A tyrosine near the end of a short helix is the most distinctive feature of this site: a broad aromatic ring with a polar hydroxyl, able both to pack and to hydrogen-bond. It belongs to the single-stranded DNA-binding protein from Peptostreptococcaceae, the target of an 80-residue minibinder. Structures and binding verdicts alike were computed; none was measured.

Target sequence: MNNVCLVGRLTKDPEFKYIPKSGTPVATFTIAIDRDYVNKEGQKETDFIPVEVMGKSAEYCASYITKGRLVALKGEIRVDSYTDKKTEEKKDIYESSYKDGNVFRK

Starting binder sequence: SIYMFIITVKKGNEALIILISGIKDRDKALAFLEEQKRELEKRGFTVEVELLDDPDSEIPFDENKREFVRLAVEEMEKLL

Co-folded model of the target and the binder:
């Protein structure tokens, strides 16, 4: 079971595109989530979580949410791997996905 | 058909948008969301539910999704 629930605010308007090969719509955005506790310096830390939405939901998502909106989403954590062409190292990207899509970290 | 629900919950200066996609059980989802809408409106929230077609996947509307909606509103309330 891979299941994550997130509530946070968009840091920017979603980016929207179609995947060239399949024509699948994709919306990507990052949400800011404040932690429930303060650190030793009395400050709340914020996590920035990249989110990817694929399919028809991506079109609707890009139309309904904008920078600063508080959103709740349910999805899964995905790990994508890529080869860094400069170093030829394989690197992992940890990300969250709104149910039907892949999410890019950072 | 498969559906996406967009639920907008507003109170004060805050608006929460809840996105639920891949739903096959349209009538179960609507029944729950209408009940939640009525209860939240009694607590001073403004609630809008929009139903859209979502042909890309299918997922049952189960207790986990119902709990997700409740918890999302609870998180918003911490900001009020």
């Amino acid at each position: 079971m891979n299941n994550v629930c997130l509530v946070g605010r968009l840091t920017k308007d979603p980016e929207f595109k179609y995947i060239p090969k399949s024509g699948t719509p994709v919306a990507t955005f990052t949400i800011a989530i404040d932690r429930d506790y303060v650190n030793k310096e009395g400050q709340k830390e914020t996590d920035f979580i990249p989110v990817e939405v694929m399919g028809k939901s991506a079109e609707y998502c890009a139309s309904y949410i904008t920078k600063g909106r508080l959103v709740a989403l349910k999805g899964e954590i995905r790990v994508d791997s890529y080869t860094d062409k400069k170093t030829e190292e394989k690197k992992d990207i940890y990300e969250s996905s709104y149910k039907d899509g892949n999410v890019f970290r950072k | 058909s498969i559906y996406m629900f967009i639920i907008t919950v507003k109170k004060g200066n805050e608006a929460l948008i809840i996105l639920i996609s891949g739903i096959k059980d349209r009538d179960k989802a609507l029944a729950f969301l209408e009940e939640q809408k009525r209860e939240l409106e009694k607590r001073g929230f403004t609630v809008e539910v929009e139903l859209l077609d979502d042909p890309d996947s299918e997922i049952p509307f189960d207790e986990n999704k119902r709990e997700f909606v409740r918890l999302a509103v609870e998180e918003m309330e911490k900001l009020l």

The tyrosine is the target's Y64. In the starting model, binder residues I6, E50 and L52 met it, and E50 also hydrogen-bonded to it. Beside it, the target strand from R69 to K74 lay against the binder's second strand (E14 to S21) and second helix (F68 to L79). A binder loop around D56 reached the target's G55 and K56. Each mutant below was compared with the parent sequence, meaning the best design up to that point.

### Mutant 1: L16Y and D53I

This mutant combined the swaps L16Y and D53I, both on binder strands. It was far less likely to bind, by the model, so the parent sequence stayed. L16 had packed against the target's L70 and V71, while D53 only grazed K56 and Y60. The new side chains could not be placed reliably. Tyrosine may have been too bulky for leucine's place, though the two swaps were not separated.

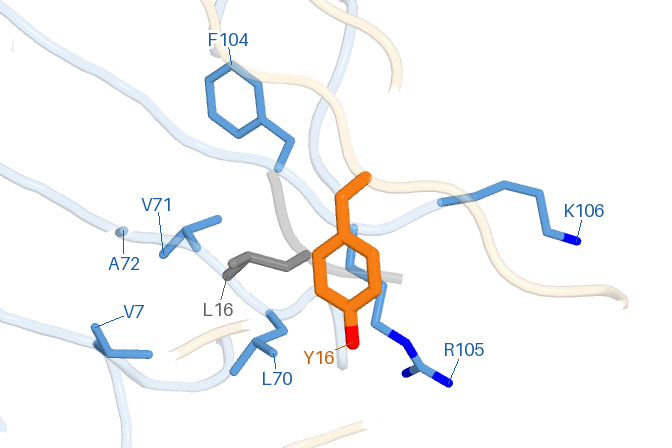
Close-up of L16Y, with the old side chain gray, the new one orange and target residues, including L70 and V71, blue. Only one of the repeated predictions is pictured each time, with dashes for its possible hydrogen bonds; some don't hold up in repeat predictions, and the text doesn't count them.

### Mutant 2: D53E, D54Y and I59K

Here D53E lengthened an acid at the end of strand 3, and D54Y and I59K altered the loop after it. The modelled interface deteriorated, and the parent sequence was kept. D54 had sat near the target's D100, negative beside negative, and I59 had no steady contact. Removing the charge at 54 might have been expected to help, so the contacts do not explain this result. The mutant's own pose was uncertain.

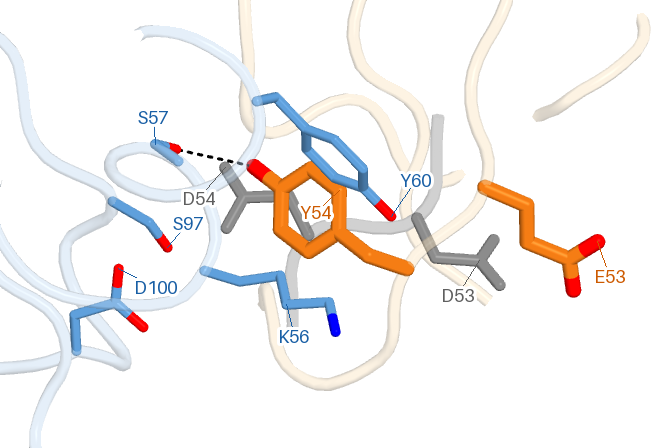
Close-up of D54Y and D53E near the target's K56, Y60 and D100.

### Mutant 3: S21Q, D56N and E75S

Three polar positions changed together: S21Q on strand 2, D56N in the loop and E75S on helix 2. By the model, this mutant was far less likely to bind; none of its swaps was retained. In the parent sequence, S21 packed on the target's Y98 and its backbone hydrogen-bonded there. D56's side chain bonded to the backbone of K56, and E75 packed on V7, close to the like-charged D36. No dependable new contacts emerged. The loss of D56's negative charge beside a lysine may have contributed.

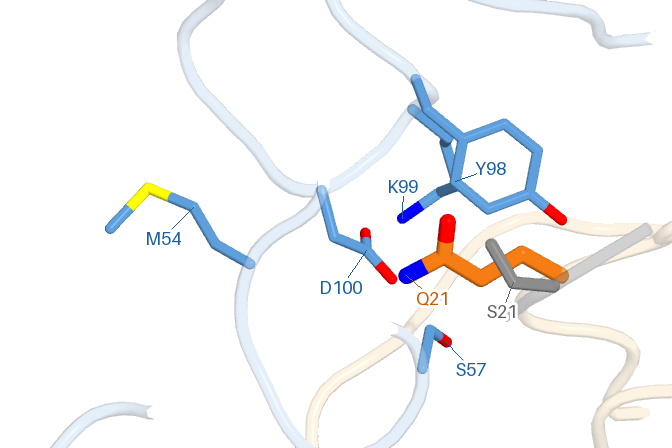
Close-up of S21Q, laid onto the earlier design's pose, near the target's Y98 and D100.

### Mutant 4: L16V and L79Q

L16V trimmed a strand residue and L79Q made a helix residue polar. The modelled interface deteriorated, leaving the parent sequence unchanged. Both leucines had packed on the target's L70, and L16 also on V71. The new arrangement was not predicted with confidence, but a smaller side chain and a polar one would both be expected to cover L70 less well.

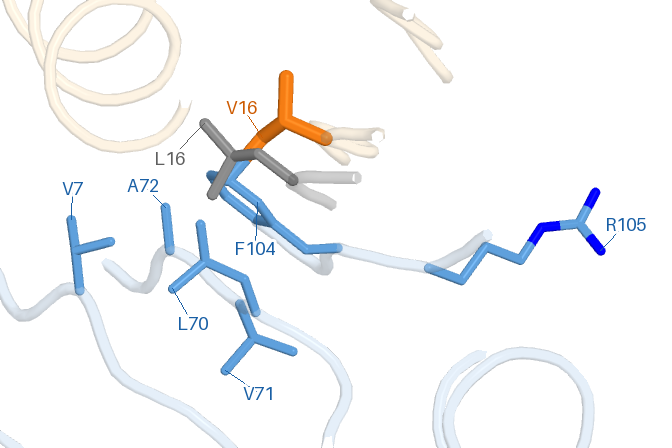
Close-up of L16V beside the target's L70 and V71.

### Mutant 5: D56R, S57A and A72K

The loop received D56R and S57A, and the binder's helix 2 received A72K. The outcome was a large drop: far less likely to bind, by the model, with nothing carried forward. D56 had held the backbone of the target's K56, S57 had hydrogen-bonded to D100, and the binder's A72 had only skimmed the target's V7 and A72. No new contact could be trusted. Arginine placed a positive charge near K56, a likely source of repulsion.

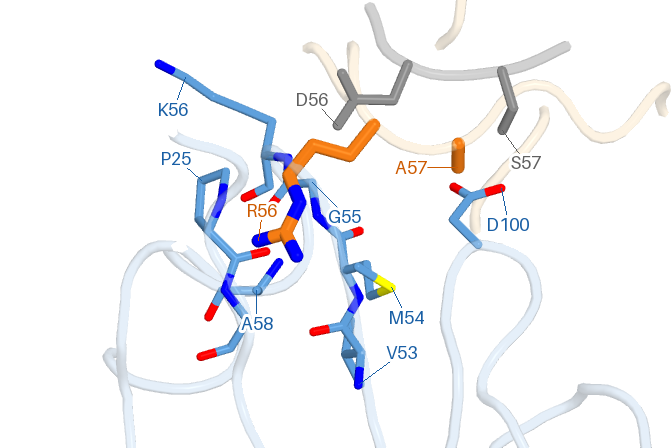
Close-up of D56R and S57A, laid onto the earlier design's pose, near the target's G55, K56 and D100.

### Mutant 6: I17E, L52V and S57D

I17E and L52V changed two strand residues, and S57D a loop residue. This mutant was less likely to bind, by the model, and the parent sequence survived. I17 had packed on the target's I65 and R69 while its backbone paired with L70 and A72; L52 had packed on Y60 and Y64. The replacements had no reliable placement. A charged glutamate probably suited greasy I65 poorly, but its share of the loss is unknown.

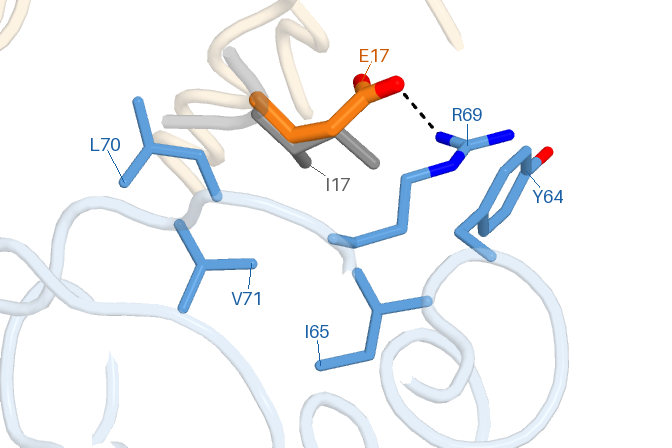
Close-up of I17E near the target's I65, R69 and L70.

### Mutant 7: I18L and D56E

Both swaps were conservative: I18L on strand 2 and D56E in the loop. Even so, the modelled interface deteriorated, and neither was adopted. I18 had packed on the target's A72, and D56 had packed on G55 and bonded to the backbone of K56. The model gave no firm view of the altered contacts. Glutamate keeps the charge but is longer, so it may have fitted less well at 56.

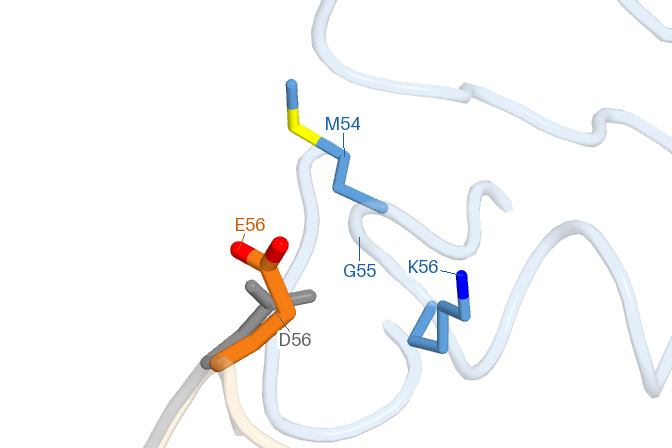
Close-up of D56E, laid onto the earlier design's pose, beside the target's G55 and K56.

### Mutant 8: I20F, S21Y and F68Q

I20F and S21Y added aromatic rings to strand 2, while F68Q removed one from helix 2. By the model, the mutant was far less likely to bind, and the parent sequence remained. I20 and S21 had reached the target's Y98 through backbone hydrogen bonds; F68 had packed across C5, A72, L73 and K74. The new contacts were unresolved. Polar glutamine would be expected to pack less well there than phenylalanine.

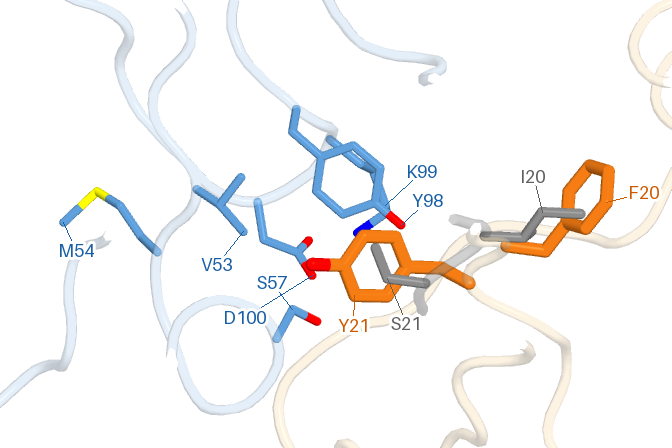
Close-up of S21Y and I20F, laid onto the earlier design's pose, near the target's Y98 and D100.

### Mutant 9: E14D and L16I

E14D shortened an acid and L16I reshaped a greasy side chain, both on strand 2. The modelled interface deteriorated; the swaps were dropped. E14 had formed a salt bridge with the target's R9, and L16 had packed on L70 and V71. Neither replacement was confidently positioned. Aspartate has the right charge but a shorter reach, which may have weakened the link to R9.

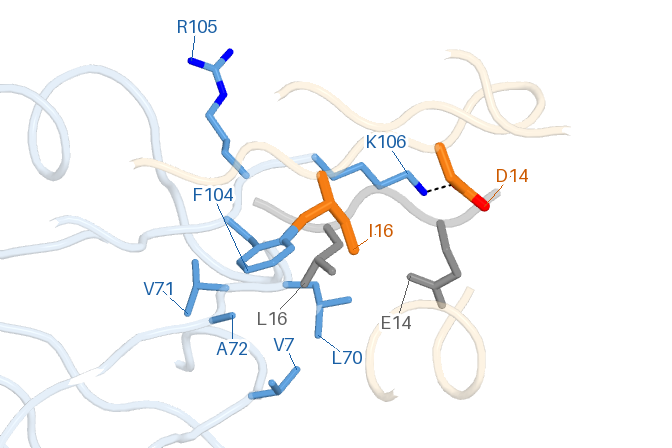
Close-up of L16I and E14D near the target's L70, V71 and A72.

### Mutant 10: L52M, D56E and F68S

This mutant joined L52M on strand 3, D56E in the loop and F68S on helix 2. It was less likely to bind, by the model, than the parent sequence, which stood. L52 had packed on the target's Y60 and Y64, D56 had held K56's backbone, and F68 had covered C5, A72, L73 and K74. What replaced those contacts is unclear. Small, polar serine probably left much of F68's greasy surface unfilled.

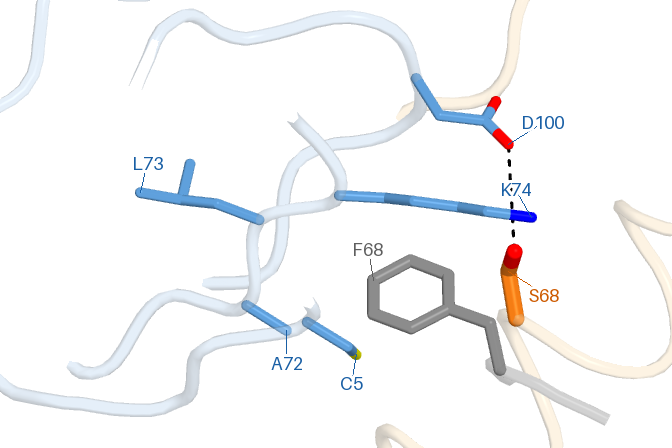
Close-up of F68S near the target's C5, A72, L73 and K74.

### Mutant 11: D54S and D56Q

Two loop acids became neutral through D54S and D56Q. The modelled interface deteriorated, so both acids stayed. D54 had been close to the like-charged D100 of the target, whereas D56 had contacted G55 and K56. The mutant's loop was not reliably modelled. Any relief near D100 did not outweigh the combined cost, perhaps because glutamine lacks aspartate's charge.

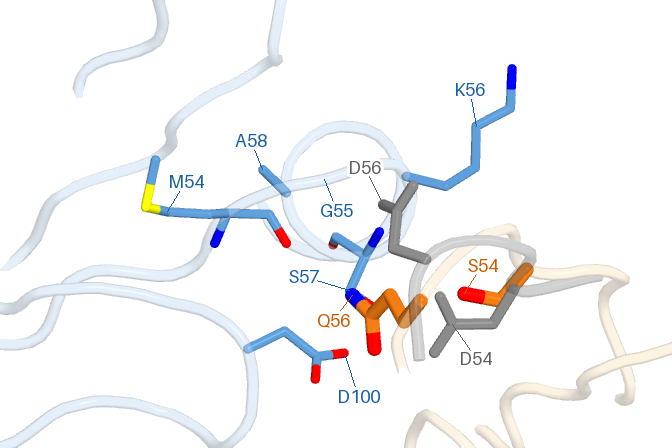
Close-up of D56Q and D54S, laid onto the earlier design's pose, near the target's K56, S57 and D100.

### Mutant 12: E14A, D56E and K78I

E14A and K78I removed charges from strand 2 and helix 2, and D56E lengthened the loop acid. The mutant was less likely to bind, by the model, and was set aside. E14 had bridged to the target's R9, D56 had held K56's backbone, and K78 had lightly touched D36. New contacts were again uncertain, but alanine cannot form a salt bridge with R9, a plausible part of the loss.

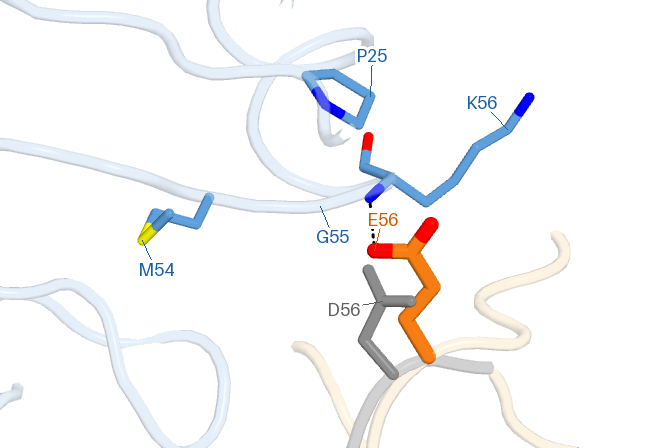
Close-up of D56E near the target's G55 and K56.

### Mutant 13: M4E, I17W and E58H

M4E and I17W altered strands 1 and 2, and E58H altered the loop. The modelled interface deteriorated, and the parent sequence was retained. M4 had packed on the target's S57 and Y60, and I17 on I65 and R69; E58 had no steady contact. No trustworthy pose showed where the new groups went. Tryptophan may simply have been too large for isoleucine's place.

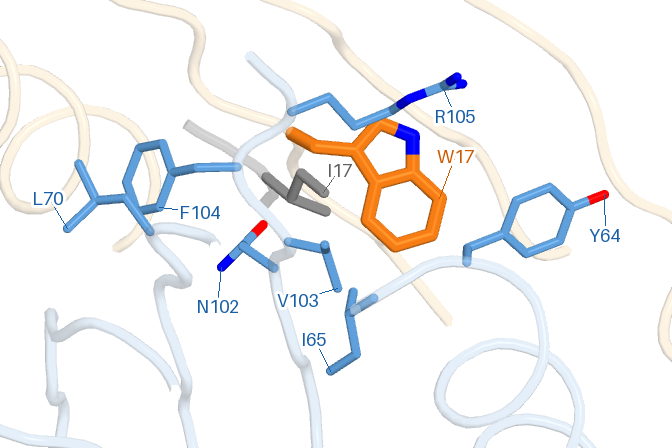
Close-up of I17W near the target's Y64, I65 and L70.

### Mutant 14: L16N and I59F

L16N put a polar group on strand 2, and I59F put a ring in the loop. This mutant was less likely to bind, by the model, so neither swap advanced. L16 had packed on the target's L70 and V71, while I59 had made no lasting contact. The replacements' contacts were undetermined. Asparagine is a poor chemical match for those two greasy residues.

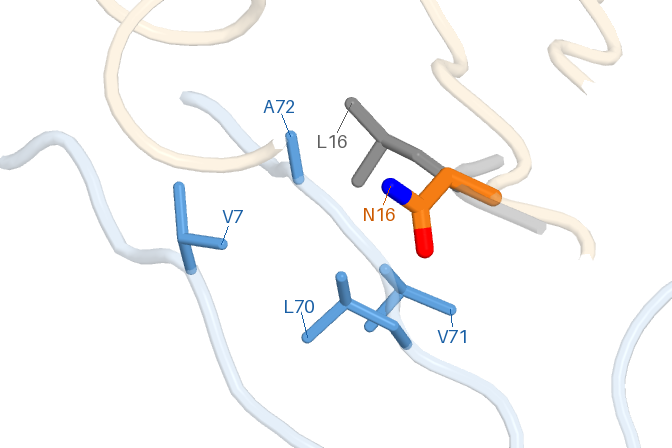
Close-up of L16N, laid onto the earlier design's pose, beside the target's L70, V71 and A72.

### Mutant 15: I18A and N64Y

I18A shortened a strand 2 side chain, and N64Y enlarged a loop residue. The modelled interface deteriorated badly, and the parent sequence held. I18 had packed on the target's A72; N64 had only brushed K74. The model could not settle the new contacts. Alanine offers less surface for packing, which may account for some of the loss.

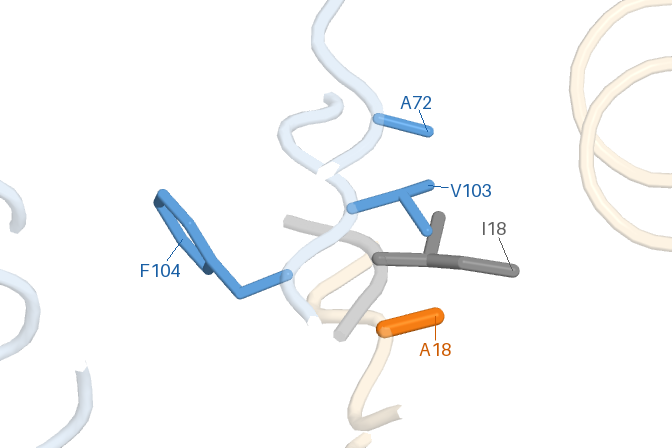
Close-up of I18A near the target's A72, V103 and F104.

### Mutant 16: M76R and L79I

M76R and L79I changed two neighbours on the binder's helix 2. The mutant was less likely to bind, by the model, and neither swap was kept. Both original residues had packed on the target's L70. Their replacements lacked a dependable placement, but arginine's charge probably suited greasy L70 poorly.

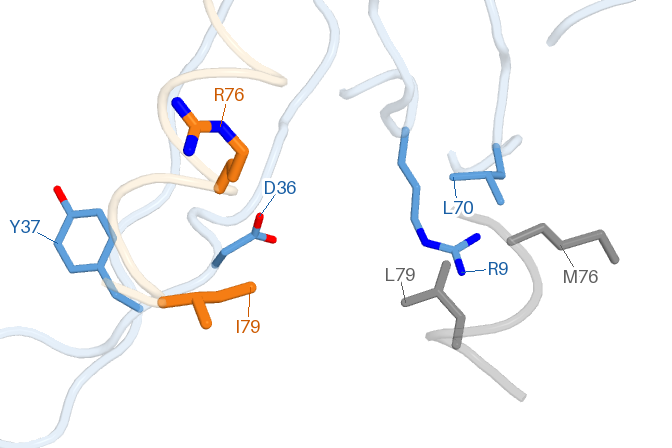
Close-up of L79I and M76R, laid onto the earlier design's pose, near the target's D36 and L70.

### Mutant 17: F5L, S57A and I59T

F5L changed strand 1, while S57A and I59T changed the loop. This mutant was far more likely to bind, by the model, and all three swaps entered the parent sequence. Yet S57 gave up its hydrogen bond to the target's D100, and L19 lost a backbone hydrogen bond to Y98. Positions 5 and 59 had no steady target contact before or after. The contacts therefore do not explain the gain, and no single swap can claim it.

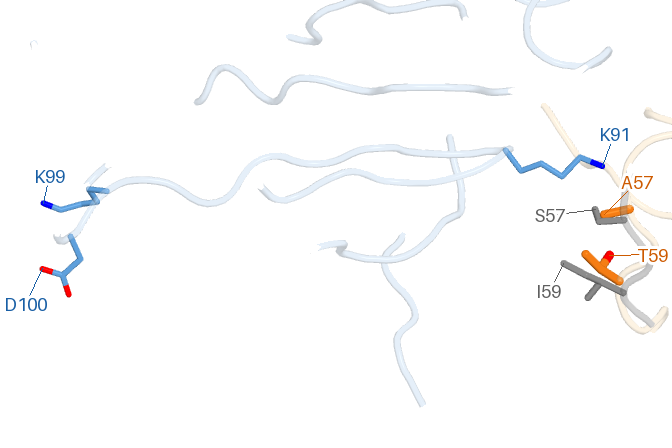
Close-up of S57A and I59T near the target's K91, K99 and D100.

### Mutant 18: L19M and K65S

On that new parent sequence, L19M altered strand 2 and K65S altered helix 2. The modelled interface improved again, and both swaps were carried forward. L19 had packed on the target's L73; M19 packed on L73, Y60 and C61, and kept the backbone pairing with A72. K65 had no steady contact, and S65 only skimmed K74. Methionine's long, greasy side chain may have helped by covering more of the target, though K65S was not tested apart.

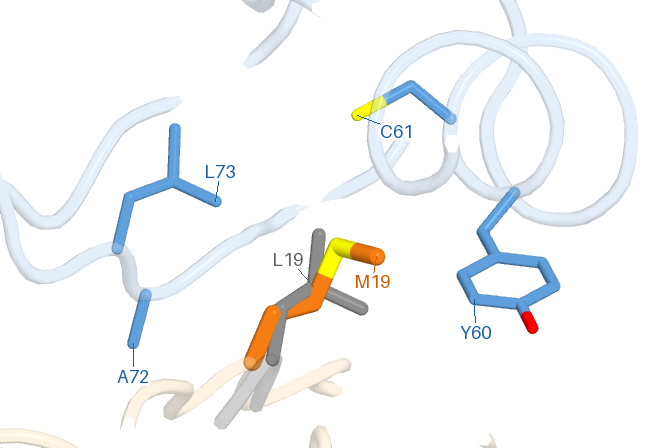
Close-up of L19M near the target's Y60, C61, A72 and L73.

### What this target wants from a binder

The last mutant was the best overall, and by the model far more likely to bind than the starting design. It carried F5L, S57A, I59T, L19M and K65S.

Final binder sequence: SIYMLIITVKKGNEALIIMISGIKDRDKALAFLEEQKRELEKRGFTVEVELLDDPDAETPFDENSREFVRLAVEEMEKLL

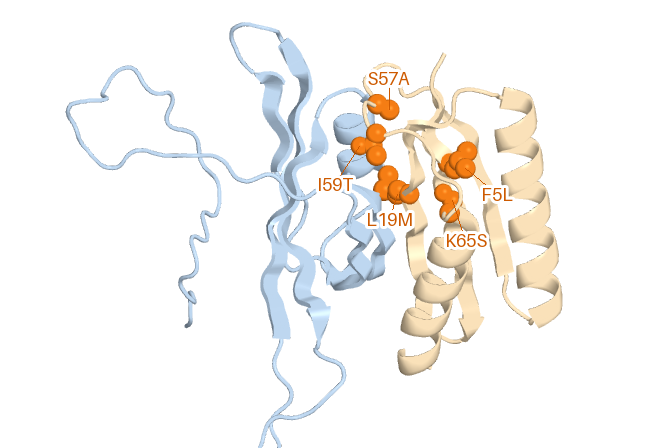
The whole final complex, target pale blue and binder pale orange, with side chains that differ from the start as orange spheres.

The predictions favor a greasy binder strand and helix against the target's L70 to L73. Leucine at 16 outranked tyrosine, valine, isoleucine and asparagine; phenylalanine at 68 outranked glutamine and serine. Isoleucine at 17 and 18, and leucine at 52 and 79, also outlasted every replacement. At 19, methionine is favored for its reach to Y60 and C61. All these swaps came with others, so each lesson is provisional.

Charge is favored where it has a partner: glutamate at 14 for R9, and aspartate at 56 for the backbone of K56. Shortening or removing the first, or lengthening, neutralizing or reversing the second, always accompanied a worse prediction. In the final model, D62 also paired with K74, K78 with D36, and E50 still hydrogen-bonded to Y64.

The predictions advise against charged or polar groups facing L70, and against a positive charge beside K56. The hydrogen bond from S57 to D100 looks dispensable: S57A appeared in both a much worse mutant and a much better one, so its company mattered.